# Substitutions in a minibinder against a nitrate reductase domain

The surface we are looking at was a patch of strands and neighboring loops on the FAD-binding FR-type domain of nitrate reductase [NADPH] from Emericella nidulans. It offered hydrophobic side chains, a lysine beside a tyrosine, and a polar edge of serines and aspartate. A 63-residue minibinder covered it with helices 3 and 4 and the loop between them.

Target sequence: KAWTKATLTKKTSVSSDTHIFTLSLEHPSQALGLPTGQHLMLKTPDPKSSSSGSIIRSYTPISPSDQLGMVDILIKIYAETPSIPGGKMTTALDTLPLGSVIECKGPTGRFEYL

Starting binder: SRLSPAERRRAEERLLELLGGDPARVERLARAPAGEYLARMAPRQADPEQQRDILESVLRDMQ

Backbone model:
Amino acid sequence: KAWTKATLTKKTSVSSDTHIFTLSLEHPSQALGLPTGQHLMLKTPDPKSSSSGSIIRSYTPISPSDQLGMVDILIKIYAETPSIPGGKMTTALDTLPLGSVIECKGPTGRFEYL
Amino acid sequence: SRLSPAERRRAEERLLELLGGDPARVERLARAPAGEYLARMAPRQADPEQQRDILESVLRDMQ
């Protein structure tokens, strides 16, 4: 139902094009609370949009569902090549500086406190 | 936050599937700095082609 604000606090490279994006949740005692196998929706501003458009995609976090205050998402960046457009969401995420706000939402539209 | 023995077994089985049944490639990934994260990823994501892309990217960078 409602988007929750999260802050990109860390980007950990696992390879040259694959990174773990650590998102800090608004409250340190907040947990993701997603049932196993459920997706988290991420929303970020579209850097190529002049009208404040946004990009929304679903990801499955790799952090434990009972992890407090943060969530980790493993994302491979699909960079643009001369013959293939880049991944819209992944290239946008790759451009975000640390401290950027990303909105997220679970299947129920909110996170649970543990 | 460490995987239980059962969870690790399931993750290793999934990694082996994704890597064409090659245990040497699974062993190489286990030695990677990101090995624990990859073990957590394998059973959780449903798109096997995306999962393979990620695993192959890591293996390529280890060369």

All structures and binding effects here were computed, and none was measured in a laboratory. In each round, a script made one substitution in the best design so far, which we will call the incumbent.

## Round 1: I54V

We begin on binder helix 4, where I54 rested against the target's T18, L74 and K76. The sequence containing I54V was predicted to bind more loosely, so isoleucine stayed. The variant could not be placed reliably on the target, but valine, one carbon smaller, may have underfilled the site.

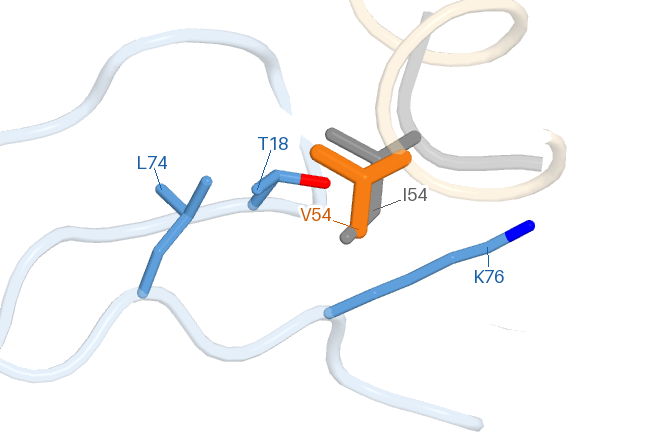
I54V beside target T18, L74 and K76, with the old side chain gray, the new one orange and target residues blue. The close-ups each come from a single predicted structure, whose polar contacts are dashed; the text goes by what most predictions agree on, which may be fewer bonds.

## Round 2: D53Y

Next door, binder D53 touched target K76 and hydrogen-bonded to target Y78. For predicted binding, D53Y was harmful, and it was dropped. Its position on the target was uncertain. Plausibly, a small acid suited the lysine and the tyrosine hydroxyl better than a neutral ring did.

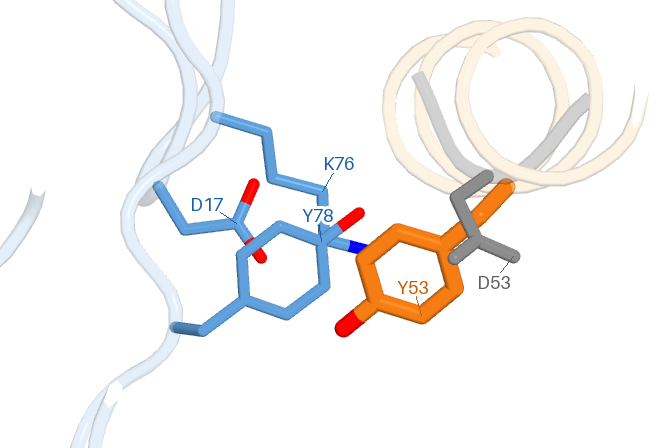
D53Y overlaid on the earlier pose, with target D17, K76 and Y78.

## Round 3: S57H

One turn along, binder S57 hydrogen-bonded to the target's S15 and D17. Modeling suggested that S57H, versus the incumbent, loosened binding greatly. No dependable arrangement emerged, so we can only infer that histidine was too bulky to replace the hydroxyl.

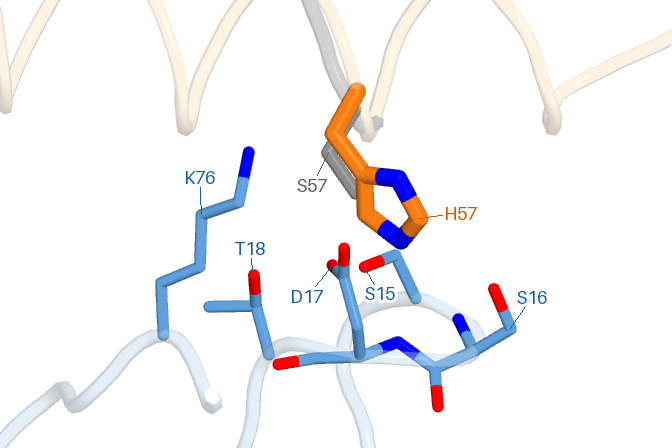
S57H overlaid on the earlier pose, with target S15, S16, D17, T18 and K76.

## Round 4: G35F

Over on helix 3, binder G35 had no consistent contact with the target. The sequence containing G35F was predicted to bind far more tightly, and it became the incumbent. F35 made no lasting contact either, although binder R44 now reached target T60. The contacts hardly explain so large a gain; perhaps replacing a flexible glycine steadied the helix.

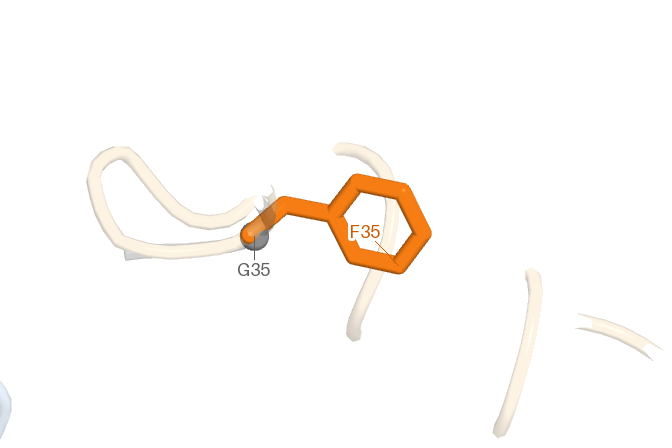
G35F, with no target residue near enough to be drawn.

## Round 5: D61Y

Near the end of helix 4, binder D61 lay against target S15 and hydrogen-bonded to both the backbone and side chain of target S16. For computed binding, D61Y was very harmful. The variant had no trustworthy placement, and tyrosine probably could not reproduce the carboxylate's compact hydrogen bonding.

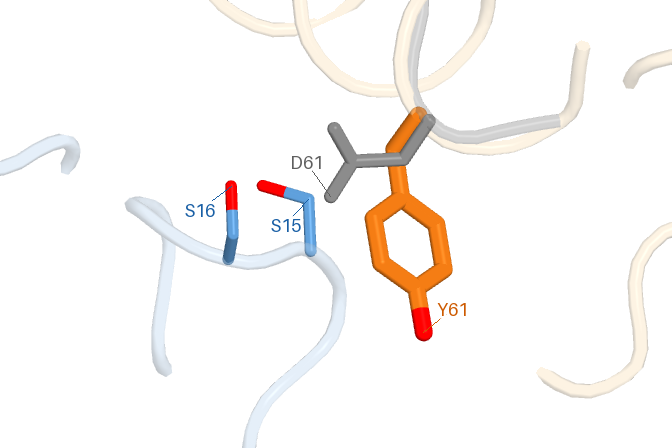
D61Y overlaid on the earlier pose, with target S15 and S16.

## Round 6: R40I

Binder R40, on helix 3, leaned on target I62. The modeled complex suggested that R40I tightened binding, making G35F+R40I the incumbent. I40 kept the I62 contact. Elsewhere, binder R44 lost a hydrogen bond to that residue's backbone, and binder R60 no longer sat near the like charge of target K76. A compact hydrophobic partner may have suited I62 better, and reduced repulsion may have helped.

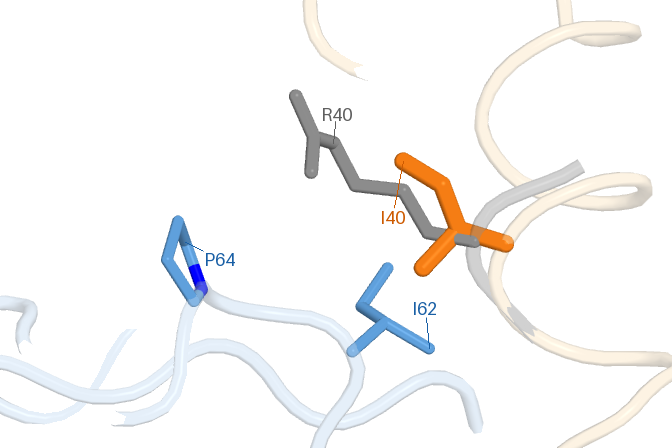
R40I beside target I62 and P64.

## Round 7: V58Q

Back on helix 4, binder V58 only grazed the target's V14 and S15. The sequence containing V58Q was predicted to bind far more loosely, even though Q58 hydrogen-bonded to S15 and binder R44 to the backbone of target S63.

Binder Q45 lost its contacts with target G37 and T60, binder I54 left target T18, and binder R60 again approached target K76. Accommodating the longer polar side chain apparently cost more than the new bonds returned.

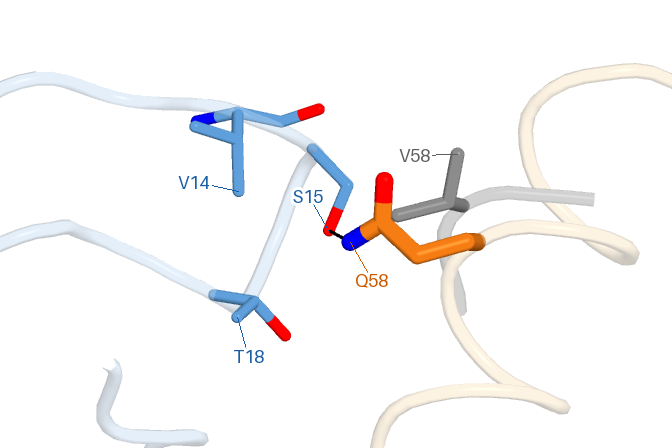
V58Q beside target V14, S15 and T18.

## Round 8: D61L

Binder D61 still touched target S15 and hydrogen-bonded to target S16. For predicted binding, D61L was severely harmful. The bound geometry was unresolved, but leucine, though branched like aspartate, has no side-chain hydrogen bonding, which likely mattered at this polar edge.

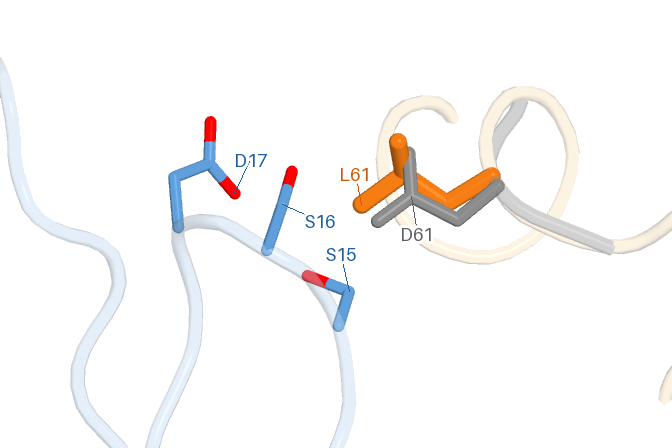
D61L overlaid on the earlier pose, with target S15, S16 and D17.

## Round 9: M41F

On helix 3, binder M41 nestled against target L74. The modeled complex suggested that M41F loosened binding sharply. F41 reached both target I62 and L74, but binder I54 traded L74 for target K76, binder Q45 left target G37, and binder R60 neared K76. The rigid ring may have displaced its neighbors where flexible methionine fitted among them.

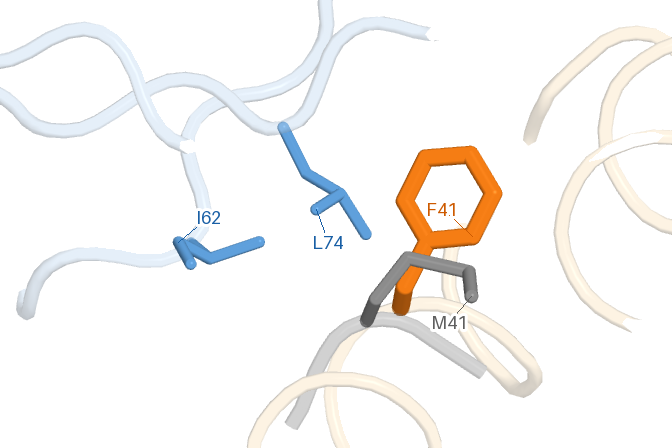
M41F beside target I62 and L74.

## Round 10: I40Y

We return to binder I40, which sat against target I62. The sequence containing I40Y was computed to bind much more loosely. Y40 retained I62, touched target S63 and hydrogen-bonded to its backbone. However, binder R44 lost its hold on target T60, P61 and I62, suggesting that the ring crowded the arginine off that loop.

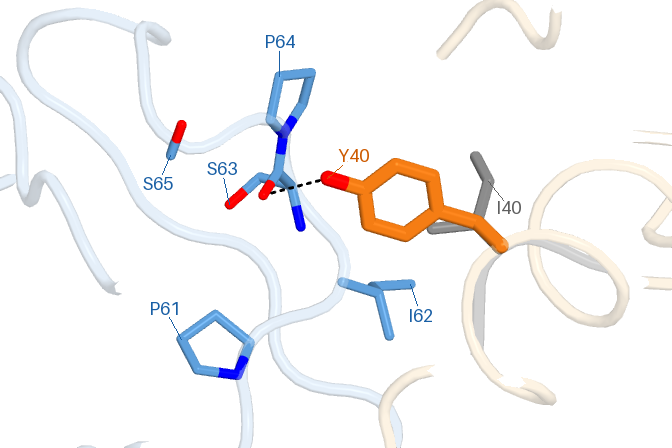
I40Y beside the target stretch from P61 to S65.

## Round 11: D61T

This substitution put a small polar residue where binder D61 met the target's S15 and S16. For modeled binding, D61T was very harmful. No reliable contacts could be read. Threonine can hydrogen-bond, but it presumably lacked the reach or charge needed here.

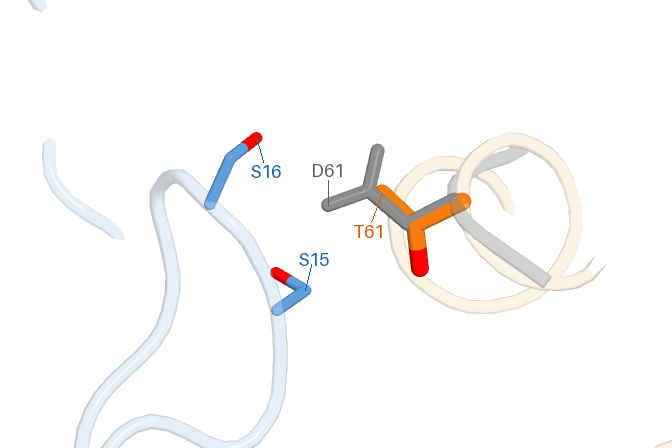
D61T overlaid on the earlier pose, with target S15 and S16.

## Round 12: D61N

Asparagine kept nearly the shape of binder D61, the partner of target S15 and S16. Modeling suggested that D61N, versus the incumbent, greatly loosened binding. Its placement was again doubtful. Taken with the other replacements, this pointed to a need for the carboxylate itself, with its charge and paired acceptor oxygens.

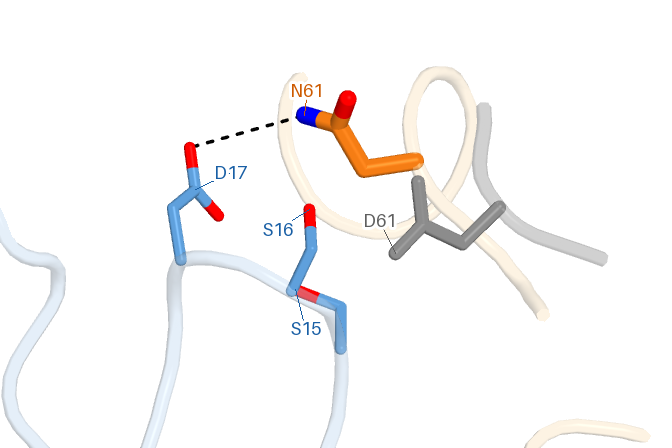
D61N beside target S15, S16 and D17.

## Round 13: I54Y

In the incumbent, binder I54 fitted against the target's T18 and L74. The sequence containing I54Y was predicted to bind far more loosely, with no well-defined bound position. Since smaller valine had also lost ground, the site seemed to favor isoleucine's size and shape.

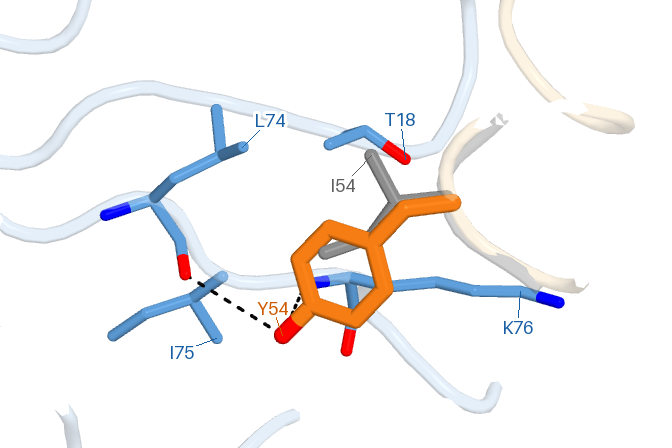
I54Y beside target T18, L74, I75 and K76.

## Round 14: Y37L

On helix 3, binder Y37 spanned the target's I20 and I62. For predicted binding, Y37L was strongly harmful. L37 touched only I20, while binder R44 lost target T60 and binder Q45 lost target G37 and T60. The damage may therefore have come through a shift in the binder's loop.

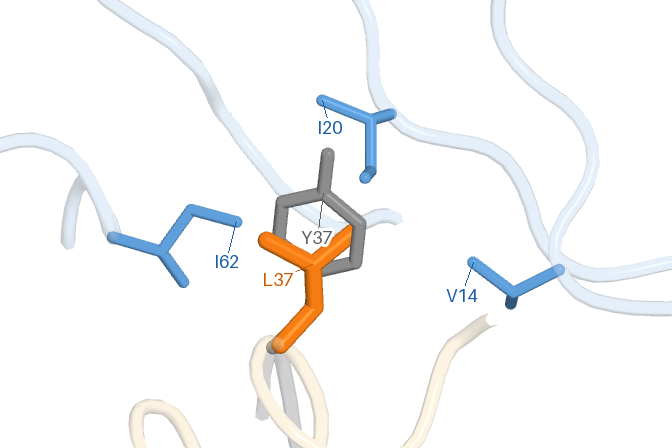
Y37L beside target V14, I20 and I62.

## Round 15: R60Y

Binder R60, on helix 4, formed a salt bridge with target D17. The modeled complex suggested that R60Y loosened binding greatly. Y60 found no stable partner. Binder I54 gained target K76, but binder R44 left target I62, and binder Q45 left target G37 and T60. Removing the charge pair probably unsettled the wider interface.

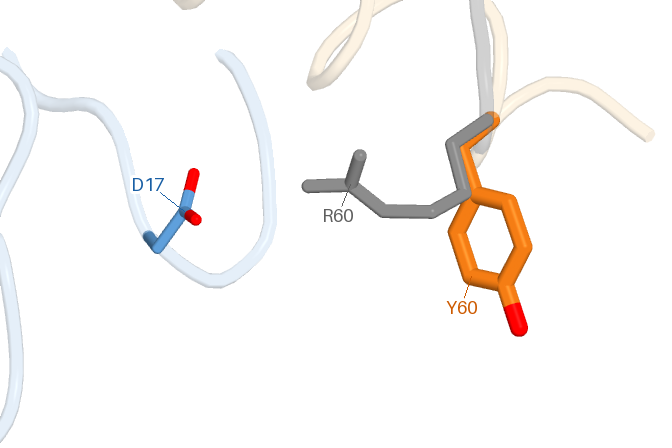
R60Y beside target D17.

## Round 16: Y37P

Here proline replaced binder Y37, whose ring lay across target I20 and I62. The sequence containing Y37P was predicted to bind about as tightly as the incumbent, which was kept. P37 touched only I20, and binder R44 lost its contacts with target P61 and I62.

Both leucine and proline gave up I62, so that loss alone cannot explain leucine's result. Proline preserved the binder's Q45 contacts, which may have mattered, though the contacts do not fully explain why a residue that usually disrupts helices was tolerated.

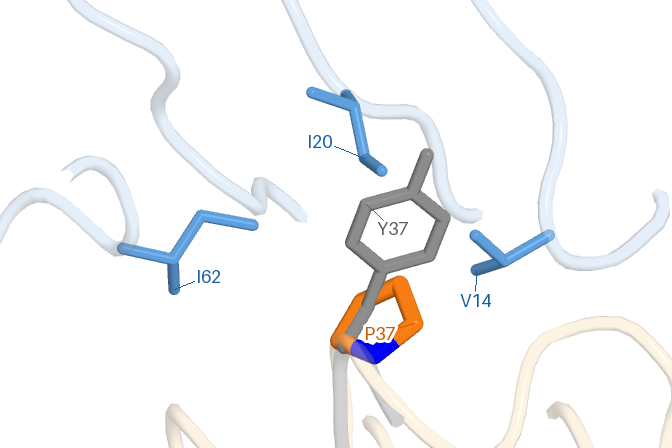
Y37P beside target V14, I20 and I62.

## G35F+R40I and what this target wanted

The best design overall was G35F+R40I, with a confidently modeled interface and far better predicted binding than the start.

Final binder: SRLSPAERRRAEERLLELLGGDPARVERLARAPAFEYLAIMAPRQADPEQQRDILESVLRDMQ

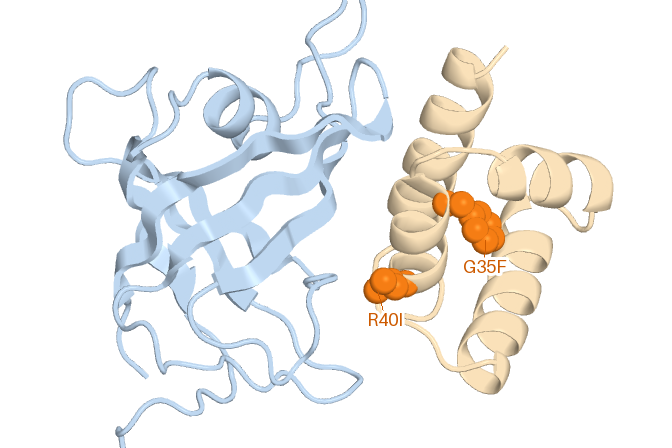
The whole final complex, with the target pale blue, the binder pale orange and the G35F+R40I side chains as orange spheres.

So what should we take away? At the center, the predictions favored closely fitted hydrophobic side chains: binder I40 on target I62, binder M41 on target L74, and binder I54 on target T18 and L74. Binder A34, never varied, covered target V14. Binder position 37, over target I20, accepted tyrosine or proline but not leucine. Outside direct contact, phenylalanine was strongly preferred to glycine at binder position 35.

Around that center, the predictions favored specific polar partners: binder D53 for target K76 and Y78, a small S57 for target S15 and D17, a positive R60 for target D17, and the D61 carboxylate for target S16. The binder's loop residues R44 and Q45 were never substituted, but their contacts often slipped in weaker variants.

The changes to avoid, on these predictions, were aromatic rings at binder positions 40, 41, 53, 54, 57 and 60, valine at 54, glutamine at 58, and neutral replacements for D61. A new contact was a poor bargain when it came with the loss of existing ones elsewhere.